The nanobody in this story covers a mostly helical face of an Smr domain-containing protein from a Planctomycetota bacterium. Aromatic side chains lie exposed along one helix, with charged residues around them and a run of arginines at its end. All the structures and effects described here are predictions from a model, and none has been checked at the bench.

The target sequence: MARGKQDRPWEAQLRVDLHGKNRETAIWATKQAVFDARRRGFTRLEVIVGRGLGTQDGKAILKPVVEKWLHGPEARAAGVRDAQPGPGGGTFRVSVTPPERTVGGS

The starting nanobody: EVQLVESGGGLVQAGESLRLSCAASGSISSFLMVGWYRQPPGKQREGVAAILSEGVIMYAESVKGRFAISKANAKNTVYLQMNSLRPEDTAVYYCKVSDRTRDYWGQGTQVTVSS

Backbone model:
């Protein structure tokens, strides 16, 4: 069995890279990634927005827009429990609610 | 392998409506997500509308109030009703479905909206 399970660093189970996307497309991709994580039974999602080393306007626009969505009511309803900046400042570490038990519908 | 066939595209005037259909070779009730994406000329493919598990429906902001996604499980078909079409809706429209680990795409249908 796994030794030192609690000693392991945070590791993404799914990653979404938003560089090169406009604001609307980046938000869509973020929503999709939350759903993808949940349907696959994952709880740790990394969202990559960039560190600001490239085009200023593009990176500045995406990071605050994505952060706002992740902390908003729509994200909470979609199953986002927490979102924190990742190391280096170019990512968000997102925790999502596990999918419901597999009891068929109601 | 799942096969998806889109239909209903064509040339229309601004303000008119179109209804796209996507027929799946397998049961669509077995997919956790069904949706529509589009690729405008010279641009990246973008999401348009999706039905997710638990009945959650997503729309791109640019199409809210004009487009409606639906599905008919008995017909293994996903629909996109497109009303009040604009020239900027011109694109190849793709159907997408997803199971737990895989995404499947159709070959696309052209929608052209002239002014």
């Amino acid at each position: 069995m796994a030794r030192g399970k609690q000693d392991r660093p945070w590791e993404a189970q799914l990653r979404v890279d938003l560089h090169g996307k406009n604001r609307e497309t980046a938000i869509w991709a973020t929503k999709q990634a939350v759903f993808d994580a949940r349907r696959r039974g994952f709880t740790r999602l990394e969202v990559i927005v960039g560190r600001g080393l490239g085009t200023q306007d593009g990176k500045a626009i995406l990071k605050p827009v994505v952060e706002k969505w992740l902390h908003g009511p729509e994200a909470r309803a979609a199953g986002v429990r927490d979102a924190q900046p990742g190391p280096g400042g170019g990512t968000f570490r997102v925790s999502v609610t596990p999918p419901e038990r597999t009891v068929g519908g109601s | 392998e799942v096969q998806l066939v889109e239909s209903g595209g064509g040339l229309v005037q601004a303000g008119e409506s179109l209804r796209l259909s996507c027929a799946a070779s397998g049961s669509i009730s077995s997919f956790l997500m069904v949706g529509w994406y589009r690729q405008p000329p010279g641009k990246q493919r973008e999401g348009v509308a999706a039905i997710l598990s638990e009945g959650v429906i997503m729309y791109a902001e640019s199409v809210k109030g004009r487009f409606a996604i639906s599905k008919a499980n008995a017909k293994n078909t996903v629909y996109l009703q497109m009303n009040s079409l604009r020239p900027e809706d011109t694109a190849v429209y793709y159907c997408k479905v997803s199971d737990r680990t895989r995404d499947y795409w159709g070959q696309g249908t052209q929608v052209t909206v002239s002014s």

Residues are numbered sequentially along each chain, with no antibody numbering scheme. At the start, the nanobody's framework forms hydrogen bonds with the target's Glu24, Trp28 and Gln32. CDR1 and CDR2 lie over the target's aromatic residues, Trp28 and Phe35, while CDR3 meets its Arg39. Every mutation is in the nanobody, and each mutant is built from the best design so far and compared with it.

The first mutant is Tyr59Glu, and its predicted affinity is higher. This CDR2 tyrosine only grazes the target's Trp28. The glutamate grazes both Trp28 and Lys31, and over in CDR3, Ser98 settles against the target's Phe35. A negative charge near Lys31 may be more useful than a ring with little to rest on, though such light contacts leave the reason uncertain. Glu59 is carried forward.

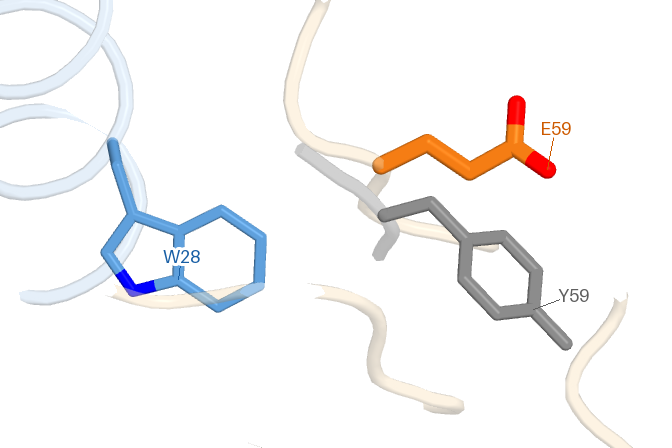
Tyr59Glu beside the target's Trp28, with the old side chain in gray, the new one in orange and target residues in blue. The close-ups each come from a single predicted structure, whose polar contacts are dashed; only those that persist from model to model count as bonds in the text.

Val56Thr/Asp103Ala is predicted to diminish binding sharply. Before the change, Val56 in CDR2 brushes the target's Ala77, and Asp103 in CDR3 forms a salt bridge with its Arg39. Afterward, the model cannot place the nanobody with confidence. Losing a charge pair looks more serious than making a light contact more polar, but this mutant cannot separate the two.

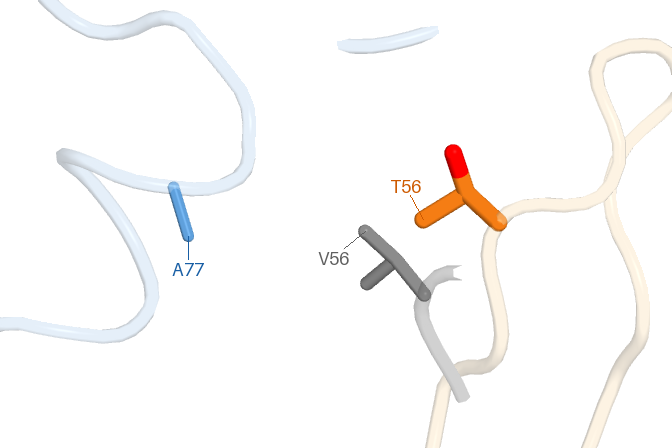
Val56Thr and the target's Ala77.

With Asp99Arg/Arg100Ile, computed binding goes down. Position 99 keeps its hydrogen bond to the target's Arg39, which it makes through its backbone. Arg100 has only glancing contact with the target's Arg39, Arg40 and Arg101, and the isoleucine rests against Thr102 instead. One possible cost is that position 99 turns from negative to positive beside an arginine-rich patch, though either mutation could be responsible.

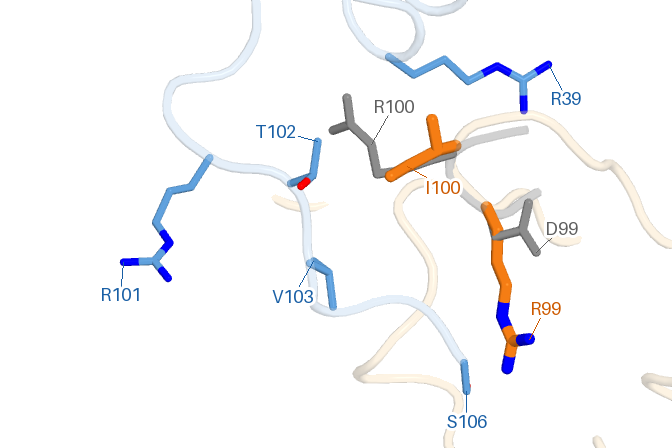
Asp99Arg/Arg100Ile with the target's Arg39, Arg101, Thr102, Val103 and Ser106.

Asp103Ala on its own makes a far poorer predicted binder. Alanine cannot replace the salt bridge to the target's Arg39 and finds no lasting contact. The whole nanobody shifts: Tyr37 gains a hydrogen bond to the target's Trp28, but Leu32, Met33 and Ser98 all lose their hold on Phe35. The salt bridge therefore seems to help position the rest of the interface. Its loss could be enough to explain the earlier double mutant, leaving the effect of Val56Thr unknown.

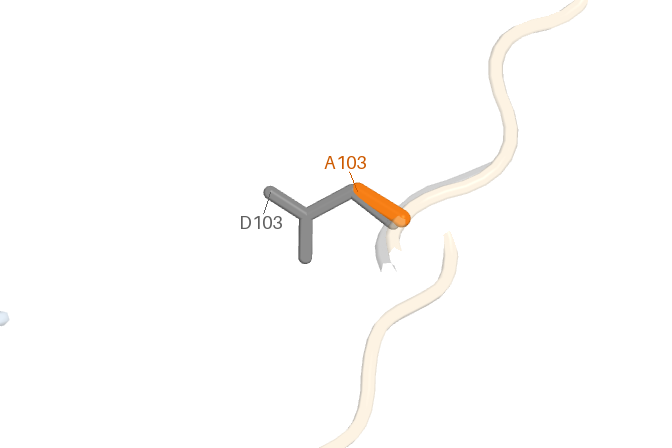
Asp103Ala, with the old binder laid onto the new pose and no target residue near enough to be drawn.

Leu52Asn is predicted to boost binding. Both the leucine and the asparagine sit against the target's Phe35, so the difference shows up in their neighbors. Val56 now reaches Phe35, and Met58 extends its contacts to Gln32 and Phe35, while Leu32 and Ser98 let go of the ring. Trading a hydrophobic residue for a polar one beside phenylalanine is not an obvious gain, but the more compact amide may let CDR2 fit closer around it. Asn52 joins Glu59 in the best design so far.

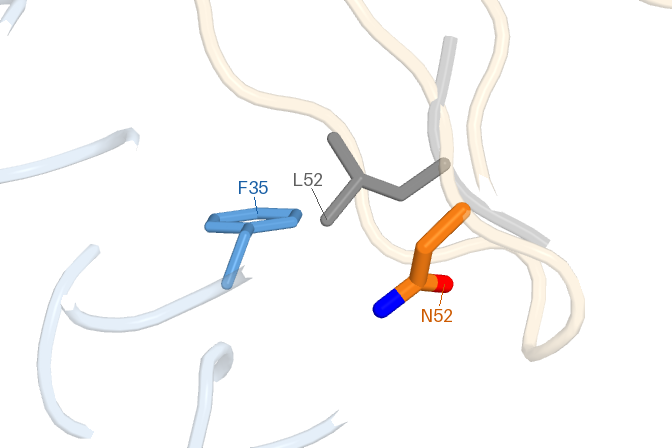
Leu52Asn next to the target's Phe35.

Asp99Glu leaves predicted affinity about the same. The longer side chain keeps the negative charge, and the backbone hydrogen bond to the target's Arg39 survives. Neighboring Arg100 loses its contact with the target's Arg40, at no clear cost. A near tie makes sense for a conservative swap at a position that contacts the target through its main chain. Asp99 stays.

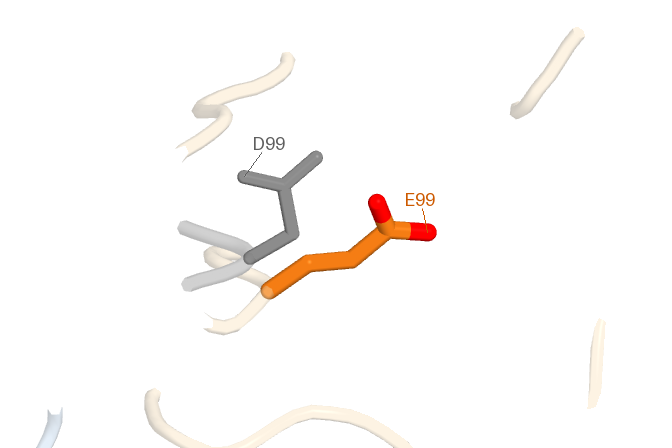
Asp99Glu, with no target residue close enough to appear.

The Glu54Tyr mutant is much less likely to bind, by the model. In the best design so far, this CDR2 glutamate forms a salt bridge with the target's Arg38. With tyrosine there, no reliable pose emerges. An aromatic ring can stack against arginine, but it offers no opposite charge, and this site appears to want one.

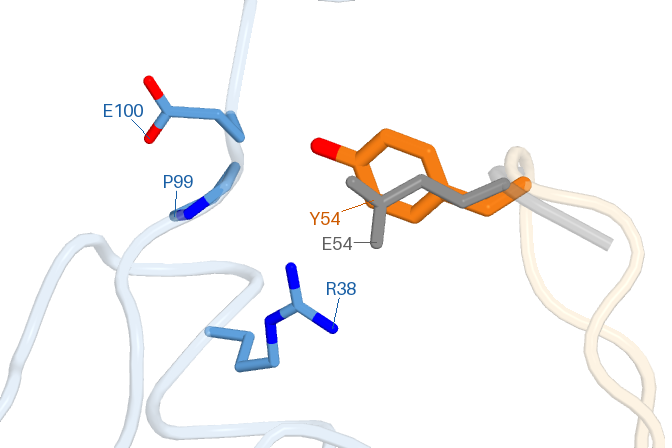
Glu54Tyr near the target's Arg38, Pro99 and Glu100.

For Ser98Lys, computed binding goes down steeply. The small CDR3 serine is tucked against the target's Arg39, and the lysine version has no dependable binding pose. Lysine brings both length and positive charge to a spot right beside an arginine, so crowding and repulsion are both plausible causes.

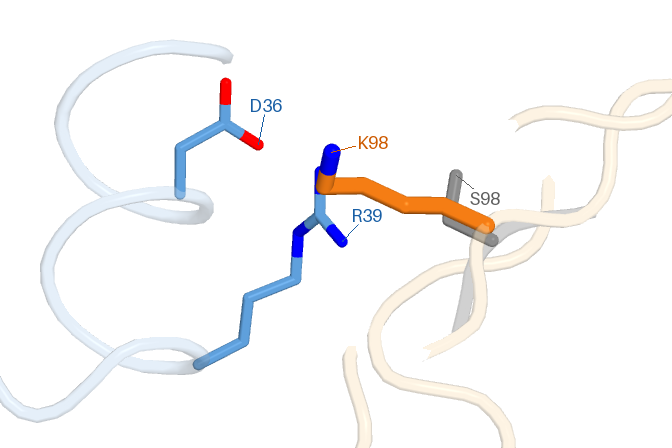
Ser98Lys laid onto the earlier design's pose, with the target's Asp36 and Arg39.

Next comes Asn52Asp, whose predicted affinity is far lower. Aspartate has nearly the same shape as asparagine and still lies against the target's Phe35, although Arg100 in CDR3 loses a backbone hydrogen bond to Arg39. That contact change seems modest for so large a drop. A likelier cause is the charge: a carboxylate is costly to pull out of water, and a phenyl ring gives it little in return. Leucine and asparagine, both neutral, avoid that cost.

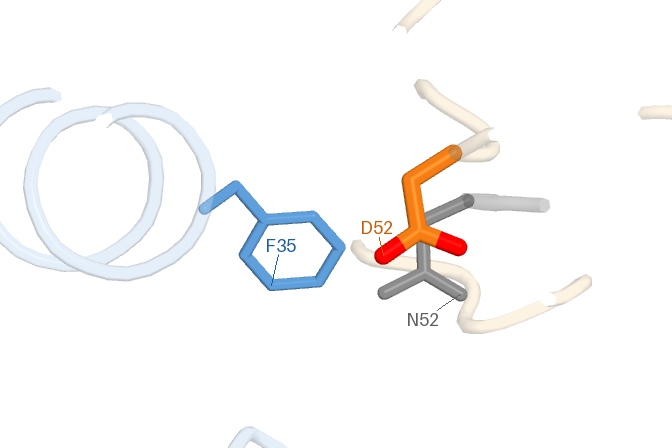
Asn52Asp against the target's Phe35.

Ser98Thr is a much poorer predicted binder. Threonine keeps the hydroxyl of the serine that nestles against the target's Arg39 and adds only a methyl group, yet the model no longer settles on a trustworthy complex. Charge cannot be the explanation here. Taken with the lysine result, this suggests that position 98 has very little spare room.

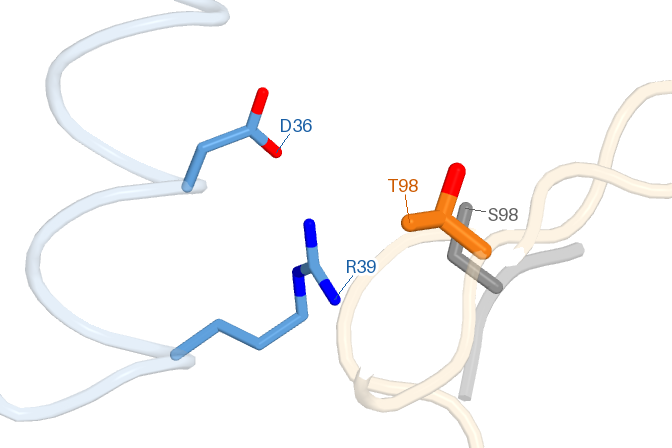
Ser98Thr beside the target's Asp36 and Arg39.

With Ser98Gly/Thr101Trp, computed binding goes up. Glycine retreats to a faint contact with the target's Arg39. At position 101, where threonine hardly reaches Arg39, tryptophan lies against the target's Arg40 and Phe42. Arg100 gives up its backbone hydrogen bond to Arg39.

A broad indole ring suits this patch, since it can pair with an arginine's positive charge and with another aromatic ring. Glycine may also relieve crowding or let the loop bend. The mutations arrive together, so neither can claim the gain alone, and both are carried forward.

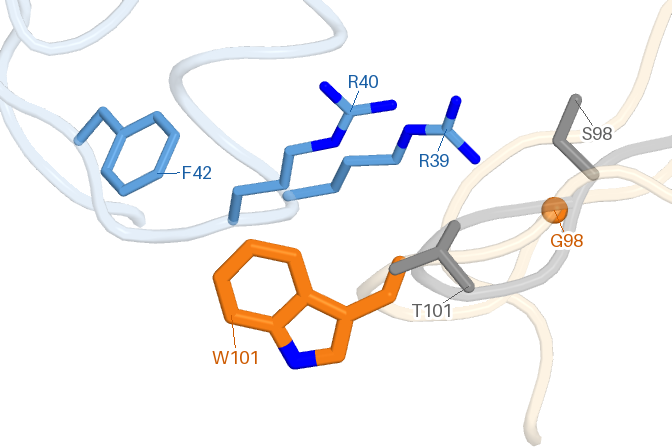
Ser98Gly/Thr101Trp with the target's Arg39, Arg40 and Phe42.

Asp99Ser/Arg100Thr is predicted to diminish binding. Serine preserves the backbone hydrogen bond from position 99 to the target's Arg39. By now Arg100 both rests on the target's Arg40 and hydrogen-bonds to its backbone, and the shorter threonine keeps only the resting contact. The missing bond could account for the decline, as could the loss of negative charge at position 99.

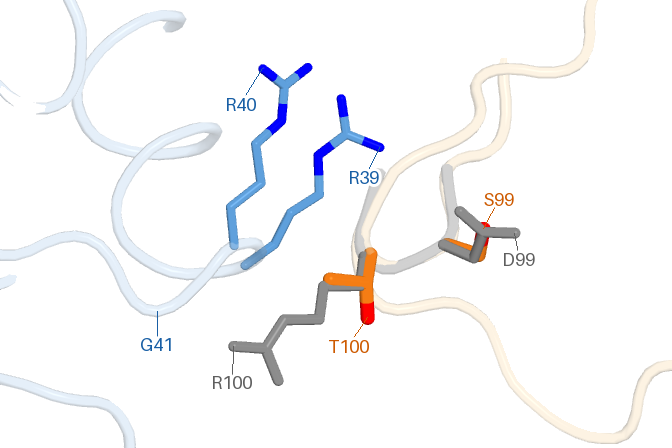
Asp99Ser/Arg100Thr near the target's Arg39, Arg40 and Gly41.

Gly98Asp makes the nanobody far less likely to bind, by the model. Glycine only skims the target's Arg39, and an aspartate might seem a natural partner for that arginine, but no convincing pose is found. The target's Asp36 is also nearby and could repel it. The simplest reading of all the mutants at position 98 is that side chains larger than serine do not fit, whatever their charge.

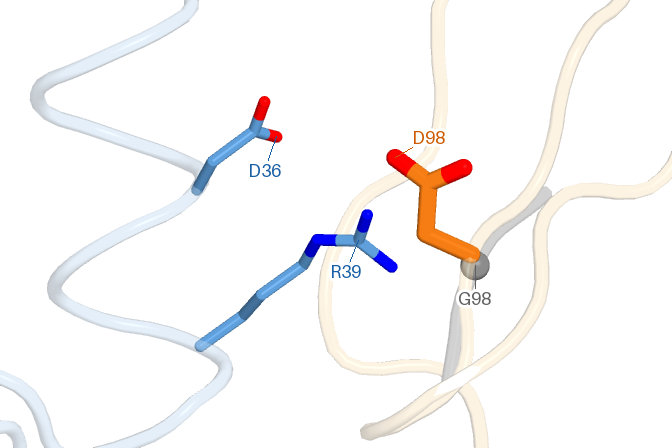
Gly98Asp with the target's Asp36 and Arg39.

Predicted affinity is much lower for Met58Phe/Asp103Arg. The flexible Met58 nestles among the target's Trp28, Lys31, Gln32 and Phe35, while Asp103 pairs with Arg39. The mutant cannot be placed with any confidence. A rigid ring may not fit where methionine does, and arginine at 103 turns an attraction into a likely repulsion. Given the alanine result at 103, the charge reversal could suffice, so phenylalanine cannot be judged separately.

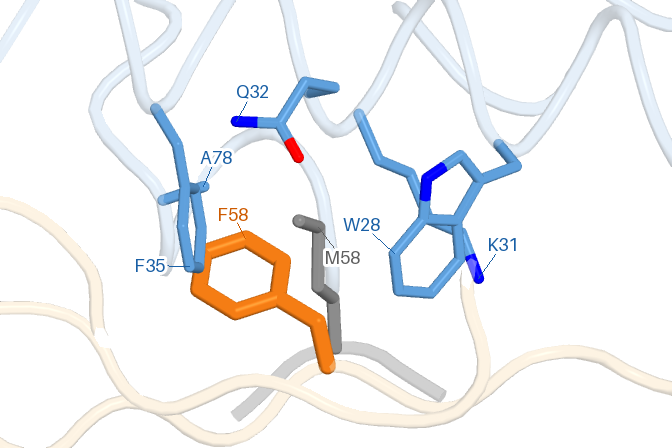
Met58Phe laid onto the earlier design's pose, among the target's Trp28, Lys31, Gln32, Phe35 and Ala78.

Asp103Thr gives a poorer predicted binder. The salt bridge to the target's Arg39 dwindles to a slight touch, and Trp101 loses its contact with the target's Phe42. A hydroxyl is apparently no substitute for the carboxylate. The drop is milder than with alanine, but the two mutations are made in different designs, so they are not directly comparable.

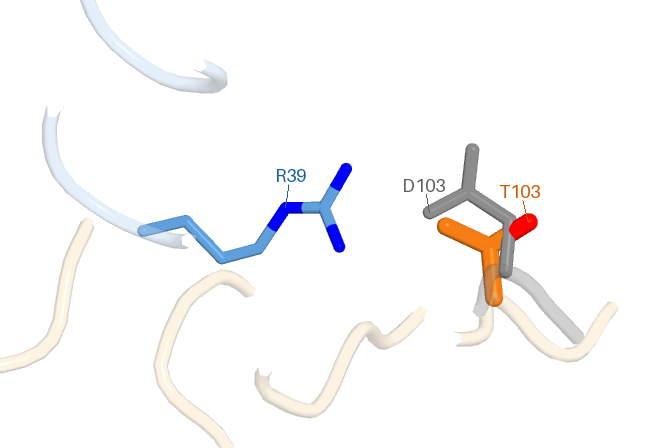
Asp103Thr and the target's Arg39.

For Ala50Trp/Asp103Asn, computed binding goes down a long way. Ala50 in CDR2 lies just within reach of the target's Trp28 and Phe35, and Asp103 supplies the salt bridge to Arg39. With both replaced, the model finds no credible pose. Tryptophan may overfill the space by the target's rings, while asparagine keeps aspartate's shape but lacks its charge. Either could be the cause.

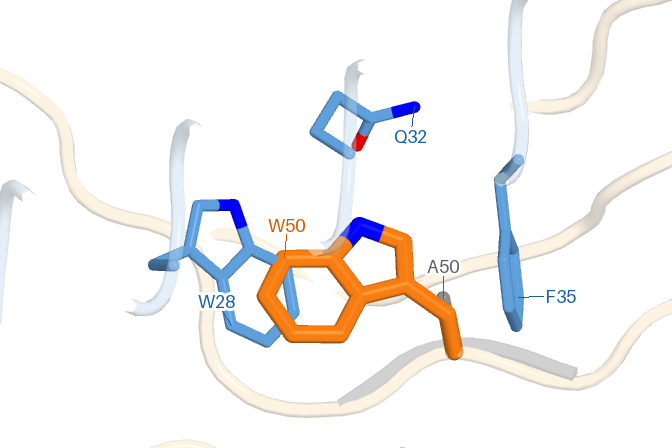
Ala50Trp laid onto the earlier design's pose, with the target's Trp28, Gln32 and Phe35.

Asn52Thr/Glu54Arg is predicted to diminish binding greatly. Threonine still lies against the target's Phe35. At position 54, glutamate's salt bridge to the target's Arg38 and its contact with Pro99 give way to a salt bridge between the new arginine and the target's Glu100. Ala50 gains contact with Trp28, but Val56 comes away from Ala77 and Ala78. The new charge pair may draw CDR2 out of its favored position. That would agree with the tyrosine result at 54, though Thr52 could also contribute.

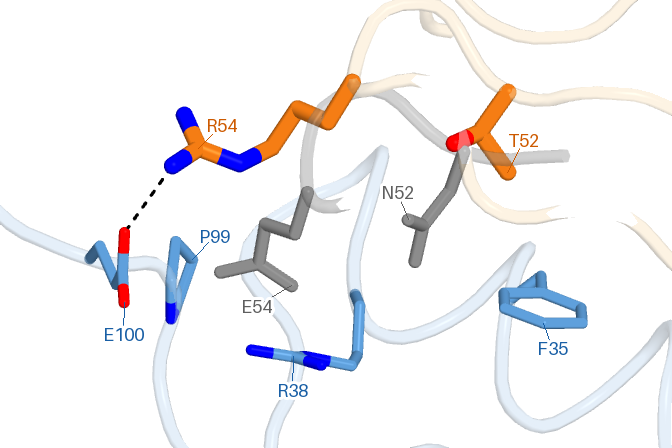
Asn52Thr/Glu54Arg with the target's Phe35, Arg38, Pro99 and Glu100.

The best design overall carries Leu52Asn/Tyr59Glu/Ser98Gly/Thr101Trp. It is a far better predicted binder than the starting nanobody, and the model is confident in its interface.

Its sequence: EVQLVESGGGLVQAGESLRLSCAASGSISSFLMVGWYRQPPGKQREGVAAINSEGVIMEAESVKGRFAISKANAKNTVYLQMNSLRPEDTAVYYCKVGDRWRDYWGQGTQVTVSS

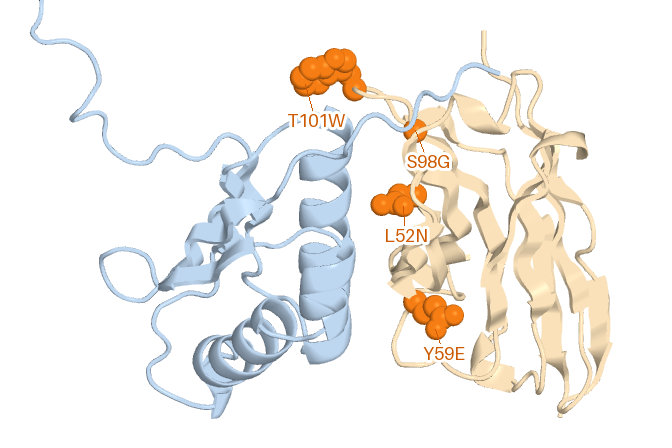
The whole final complex, with the target in pale blue, the nanobody in pale orange and the side chains that differ from the start as orange spheres.

So what does this target want from a binder? Most clearly, the predictions favor acidic side chains facing its arginines: Asp103 on the nanobody for Arg39, and Glu54 for Arg38. Every mutant that replaces either has lower predicted affinity. Glu59 is also preferred to tyrosine, and in the final complex its backbone hydrogen-bonds to the target's Lys31.

Around the target's Trp28 and Phe35, the favored design uses uncharged side chains. Met33, Val56 and Met58 provide nonpolar cover, and asparagine does better at 52 than leucine or aspartate. The framework adds Tyr37 at the target's Trp28 and Gln32, and Glu61 and Ser62 at its Glu24, although no mutant tests their importance.

In CDR3, the predictions favor a tiny residue at 98, with glycine there and tryptophan at 101 the best combination tried, the ring lying on the target's Arg40 and Phe42. Position 99 accepts either aspartate or glutamate, and the best design keeps Arg100 reaching to the backbone of the target's Arg40. The changes to avoid, by the model, are anything larger than serine at 98, a negative charge pressed against the target's Phe35, and the loss of either acid that pairs with Arg38 or Arg39.